The binder covered a patch of toxin RelE3, from an unclassified Methanothrix, where several loops met the neighbouring strands. That surface mixed acidic side chains with prolines, tyrosines and aliphatic residues. Everything said here about structures and binding came from computed predictions rather than measurements.

The target sequence was: MVFTLELSRTAQKALNKLPANAVKRIWAHLEEIKNDPYRPRPLADIVPVEGSDITYRLRIGRLRVEYEVHENNDSIKISKIFRKKRSSDYR

The starting binder was an antibody Fv: VH: QVQLQQSDAELVKPGASVKISCKASGYDFTNYLLHWAKQKPEQGLEWIGYINPYKGVAKYNEKFKGKATLTADKSSSTAYMQLNSLTSEDSAVYFCKRGLFRHWGQGTTLTVSS VL: DIQMTQSPASLSVSVGETVTITCRASENIYRWLAWYQQKQGKSPQLLVYAVEYLADGVPSRFSGSGSGTQYSLKINSLQSEDFGSYYCQHRDQRILTFGGGTRLEIK

H: and L: mark the binder's heavy and light chains, and residues without a prefix belong to the target. Numbering runs sequentially along each chain rather than following an antibody scheme. Each mutant was built on, and compared with, the best design so far, called the baseline.

The first swap was L:R94N in CDR-L3, where the arginine lay against M1 and E71, hydrogen-bonded to the E71 backbone and formed a salt bridge with D74. Put simply, the mutant was predicted to stick far less tightly. It could not be placed reliably on the target and was dropped. Asparagine is short and neutral, so it probably could not replace the arginine's reach or charge.

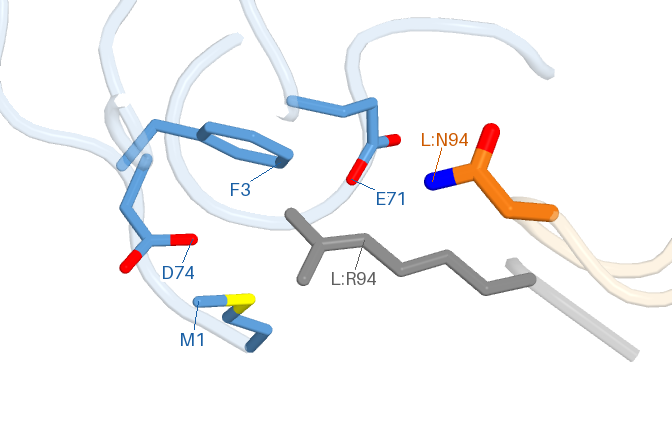
L:R94N near M1, F3, E71 and D74, with the old side chain gray, the new one orange and target residues blue. The close-ups each come from a single predicted structure, whose polar contacts are dashed; a bond that most other predictions lack is treated as absent in the text.

L:Y30L replaced a CDR-L1 tyrosine that rested on R39. My guess from the modelling was that binding stayed about the same. Leucine touched P40 as well as R39, suggesting that an aromatic ring was not essential here. The baseline kept its tyrosine.

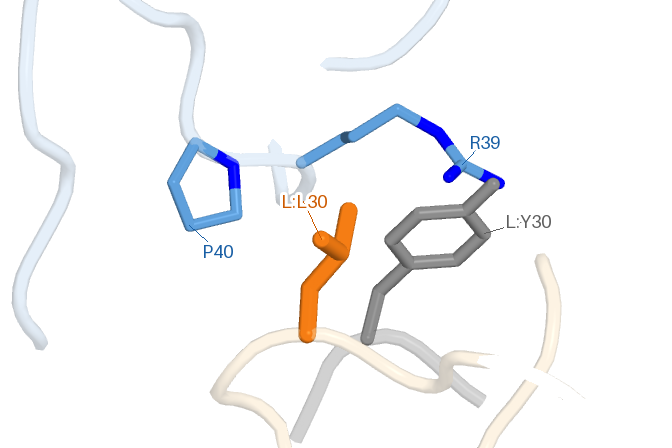
L:Y30L beside R39 and P40.

L:R94S returned to the arginine that contacted M1, E71 and D74. In our computational screen, this swap was predicted to weaken binding greatly. Again no trustworthy binding arrangement emerged, and the arginine stayed. Serine and asparagine can both hydrogen-bond, so polarity alone seemed insufficient beside these acidic residues.

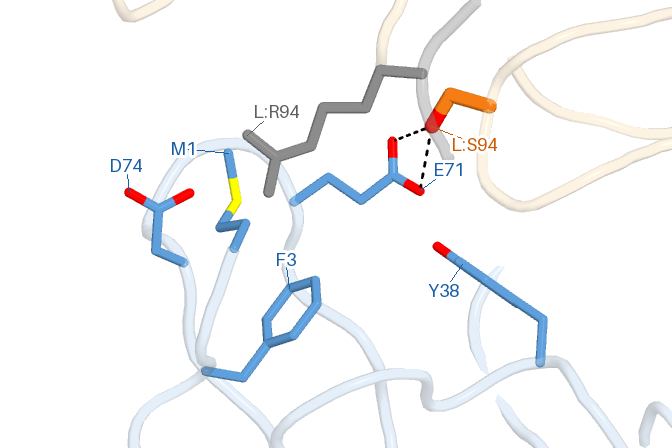
L:R94S with M1, F3, Y38, E71 and D74.

L:A50F enlarged a CDR-L2 alanine that touched P48. Per the model, it probably boosted affinity, and it became the baseline. The phenylalanine reached I46 while keeping P48, and L:Y30 gained contact with P40. The ring likely covered nonpolar surface that a methyl group had left exposed.

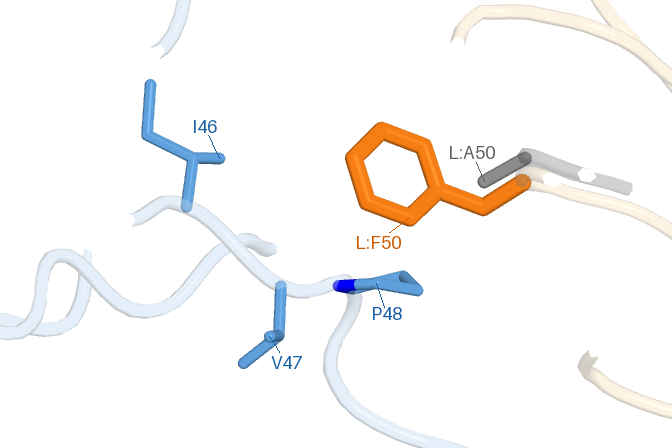
L:A50F next to I46, V47 and P48.

H:Y54L/L:W32N/L:R94K came next. H:Y54 in CDR-H2 lay on N72 and N73, L:W32 in CDR-L1 touched Y38 and Y56 and hydrogen-bonded to the Y38 backbone, and L:R94 engaged E71 and D74. What this mutant did to predicted binding was improve it, and all three swaps were carried forward.

The leucine kept the tyrosine's partners, and the asparagine held Y38 but gave up Y56. The lysine preserved the E71 backbone bond and D74 salt bridge while also touching M1. Elsewhere, L:Q93 gained a hydrogen bond to the N35 backbone, and L:Y30 left P40. No single swap could take the credit, but lysine fitted the idea that L:94 needed a long, positive side chain.

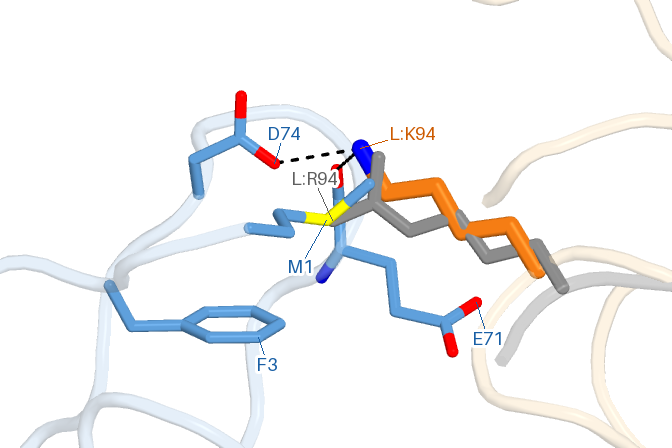
L:R94K with M1, F3, E71 and D74.

H:R98L/L:Y30E/L:Y53R changed a CDR-H3 arginine paired with D53, the tyrosine on R39 and a CDR-L2 tyrosine on P48. Put simply, the combination was expected to bind much more weakly, and it was discarded. The leucine made no lasting contact, the glutamate touched R39 and P40, and the new arginine lay on P48 and hydrogen-bonded to its backbone. L:D92 moved near the like-charged D36, while a similar pairing of L:D56 with E50 disappeared. Losing the D53 salt bridge was a plausible cost, though it was not tested alone.

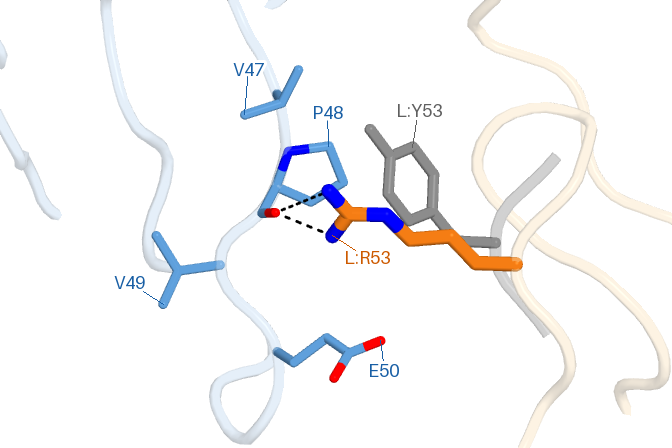
L:Y53R near V47, P48, V49 and E50.

L:I95L altered a CDR-L3 residue with no persistent target contact. My reading of the prediction was that binding hardly changed. Leucine also stayed clear of the target, as might be expected of a conservative swap outside the interface, and it was not adopted.

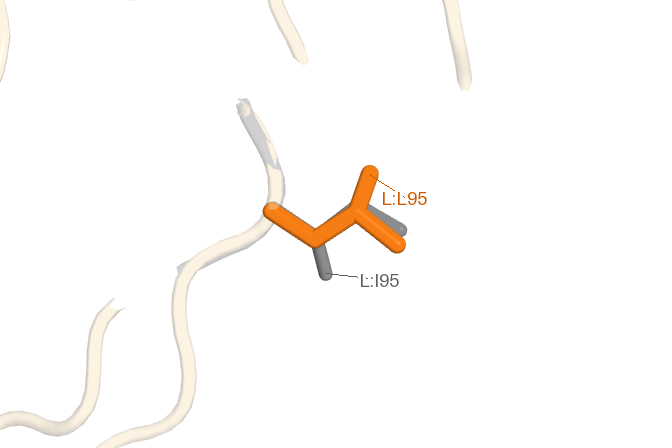
L:I95L, with no target residue close enough to draw.

L:R91F replaced a CDR-L3 arginine that lay against Y38, hydrogen-bonded to it and formed a salt bridge with E71. Our screen predicted weaker binding, so the arginine remained. Phenylalanine kept only the packing on Y38. L:N32 lost Y38 and L:Q93 lost N35, although L:F50 gained Y38 and Y56, and H:L33 gained N72. The added packing apparently could not repay the lost polar interactions.

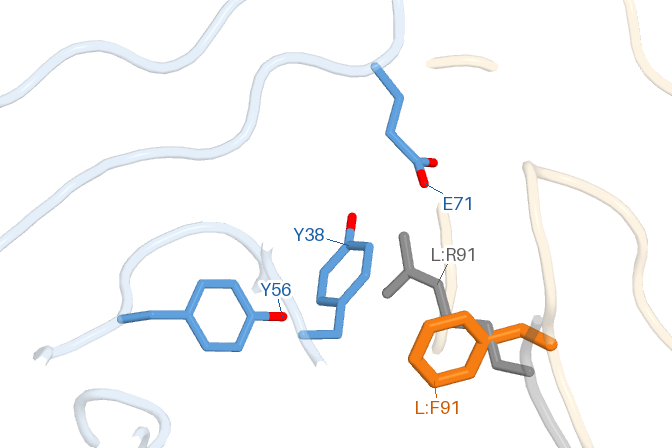
L:R91F with Y38, Y56 and E71.

H:N31D/L:F50A changed a CDR-H1 asparagine that grazed N72 and the phenylalanine that, in this baseline, covered P40, I46 and P48. Per the model, the pair probably lowered affinity, and it was set aside. The aspartate still only grazed N72, the alanine retained just P48, and L:N32 lost its hold on Y38. Since L:A50F had helped on its own, removing the ring was the likelier cause.

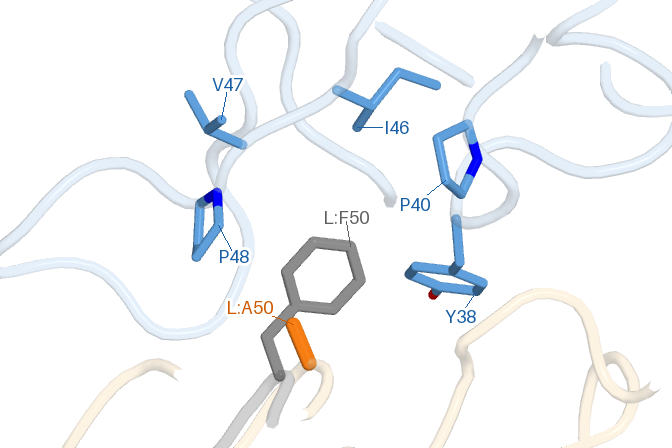
L:F50A near Y38, P40, I46, V47 and P48.

H:N31D/L:R31Y/L:R91S combined the same swap near N72 with changes to a CDR-L1 arginine that brushed P40 and the arginine that held Y38 and E71. Its effect on computed binding was a large reduction, and the baseline stood. The aspartate remained marginal and the tyrosine settled on P40, but the serine made no stable contact. Neighbouring contacts shifted just as they had with L:R91F, which pointed toward the loss of L:R91 without proving it responsible.

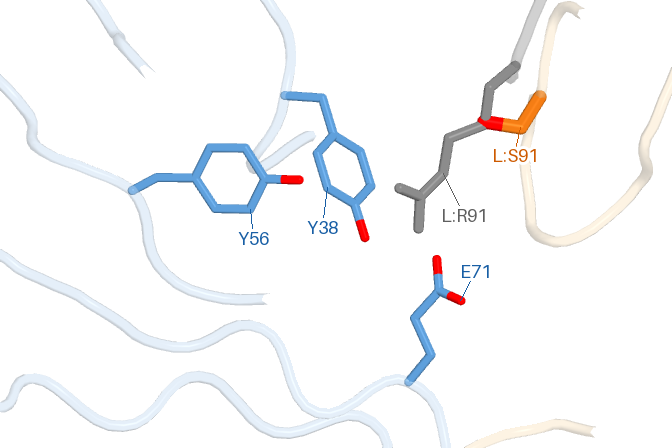
L:R91S with Y38, Y56 and E71.

H:N31D/H:L100A paired the swap near N72 with the trimming of a CDR-H3 leucine that only skimmed D53 and Y56. Put simply, this mutant was predicted to stick more tightly, and both swaps entered the baseline. The aspartate still barely reached N72, the alanine had no regular partner, and L:N32 lost its packing and hydrogen bond with Y38. The contacts did not explain the gain, and neither swap was tested alone.

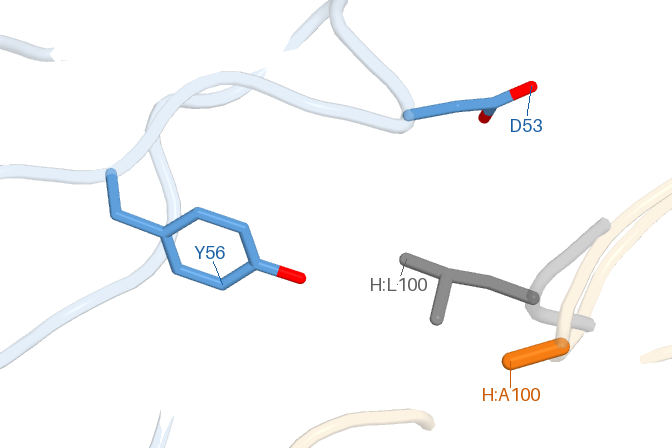
H:L100A near D53 and Y56.

H:L33R/L:Y49N changed a CDR-H1 leucine resting on E71 and a framework tyrosine resting on P48. My guess from the model was that binding weakened, and neither swap was kept. The arginine added a salt bridge with E71, and hydrogen bonds appeared from H:Y32 and H:N52 to N72 and from L:N32 to Y38. However, the asparagine scarcely reached P48, and L:K94 lost both E71 and D74. The new arginine may have displaced the lysine, a reminder that a new salt bridge can come at the expense of an existing one.

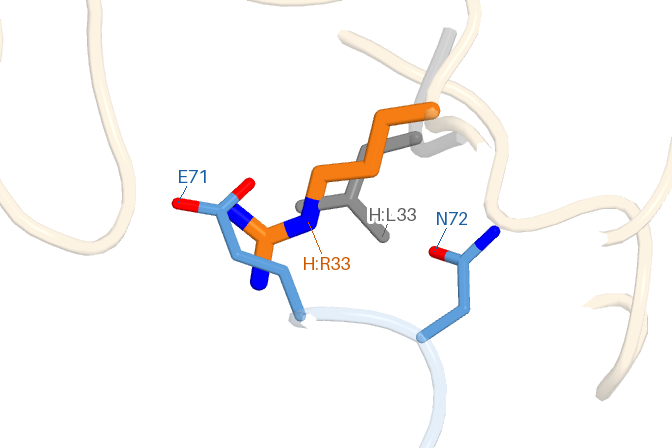
H:L33R beside E71 and N72.

H:V57E placed a charge at a CDR-H2 position that had no steady target contact. Our screen predicted essentially unchanged binding. The glutamate found no partner either, presumably lying too far away to matter, and the valine stayed.

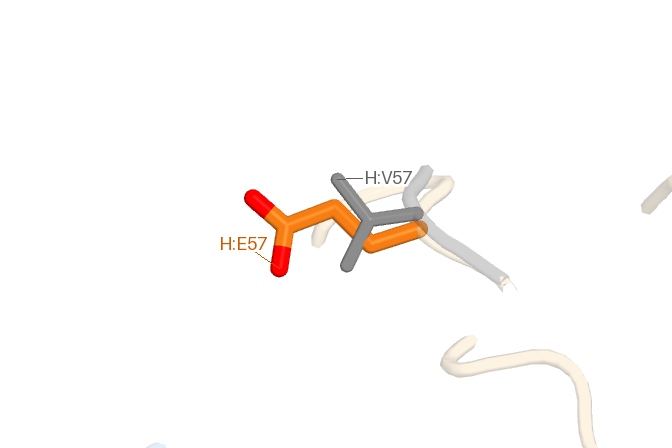
H:V57E, with no target residue near enough to show.

H:Y32W/H:R102N replaced a CDR-H1 tyrosine on I54 and a CDR-H3 arginine that packed against D53 and formed a salt bridge with it. Per the model, affinity probably stayed about level, so the baseline held. Tryptophan covered both D53 and I54, while asparagine lost touch with the target. L:N32 regained Y38, L:Q93 touched D36, and L:D56 no longer sat close to E50. Either these changes offset the lost salt bridge, or that bridge contributed little.

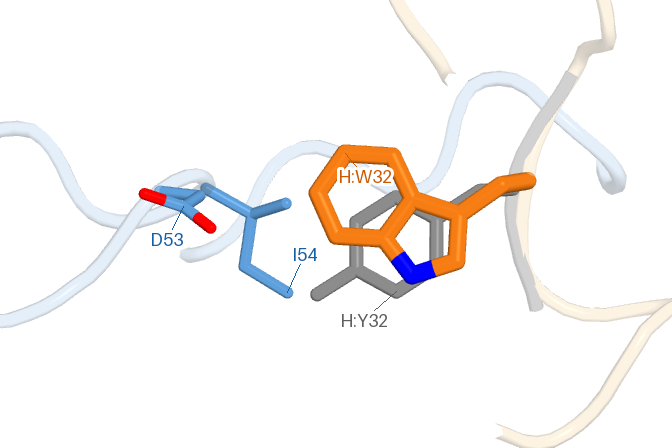
H:Y32W next to D53 and I54.

H:D31S/H:L33V/L:Y30E changed the aspartate grazing N72, the leucine on E71 and the tyrosine on R39. What the mutant did to predicted binding was reduce it sharply, and it was dropped. With no dependable complex, there were no new contacts to interpret. L:Y30E had now appeared in two much poorer mutants, but never by itself.

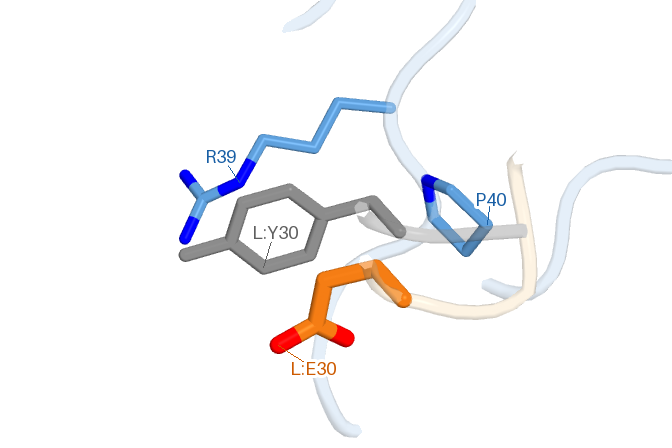
L:Y30E near R39 and P40.

L:Y30V/L:N32G/L:F50Y altered the tyrosine on R39, an asparagine now only brushing Y38 and the phenylalanine on I46 and P48. Put simply, the mutant was expected to stick less tightly, and it was not kept. Valine retained R39, and glycine made no lasting contact. The new tyrosine kept I46 and P48, reached Y56 and hydrogen-bonded to the Y38 backbone. L:R31 also gained P40 and a salt bridge with D45, and L:K94 touched M1. These mostly added contacts did not explain the decline, though glycine may have loosened CDR-L1.

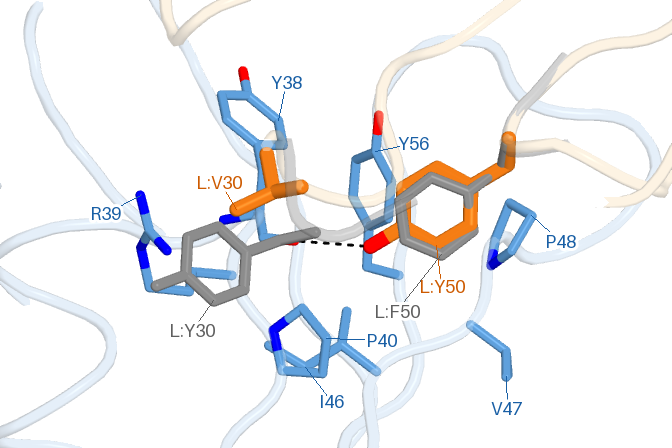
L:F50Y and L:Y30V with Y38, R39, P40, I46, V47, P48 and Y56.

The best design overall carried H:N31D/H:Y54L/H:L100A/L:W32N/L:A50F/L:R94K. It was predicted to bind far better than the start, with a confidently modelled interface.

Its sequence was: VH: QVQLQQSDAELVKPGASVKISCKASGYDFTDYLLHWAKQKPEQGLEWIGYINPLKGVAKYNEKFKGKATLTADKSSSTAYMQLNSLTSEDSAVYFCKRGAFRHWGQGTTLTVSS VL: DIQMTQSPASLSVSVGETVTITCRASENIYRNLAWYQQKQGKSPQLLVYFVEYLADGVPSRFSGSGSGTQYSLKINSLQSEDFGSYYCQHRDQKILTFGGGTRLEIK

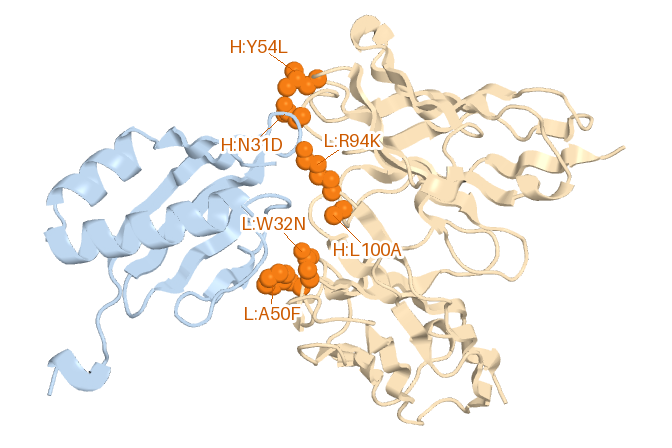
The whole final complex, with the target pale blue, the binder pale orange and side chains that differ from the start as orange spheres.

The predictions favored positive side chains facing the target's acidic residues, most clearly a long lysine or arginine at L:94 for D74 and the E71 backbone. They also favored arginine at L:91, which in the final design lay on Y38 and hydrogen-bonded to Y56. H:K55 paired with D74, and H:R98 and H:R102 with D53, although H:R102 proved replaceable alongside H:Y32W.

On the nonpolar surface, the predictions favored phenylalanine at L:50 over I46 and P48, with tyrosines at L:49 and L:53 also covering P48. Tyrosine or leucine suited L:30 against R39. The remaining packing came largely from H:Y32 on I54, H:L33 on E71 and H:L54 on N72 and N73, while H:T30 and H:N52 hydrogen-bonded to N72.

The clearest things to avoid were short, neutral residues at L:94, losing the arginine at L:91 and shrinking L:50. Glutamate at L:30, leucine at H:98, arginine at H:33 and asparagine at L:49 were suspect too, but only on the evidence of combined swaps.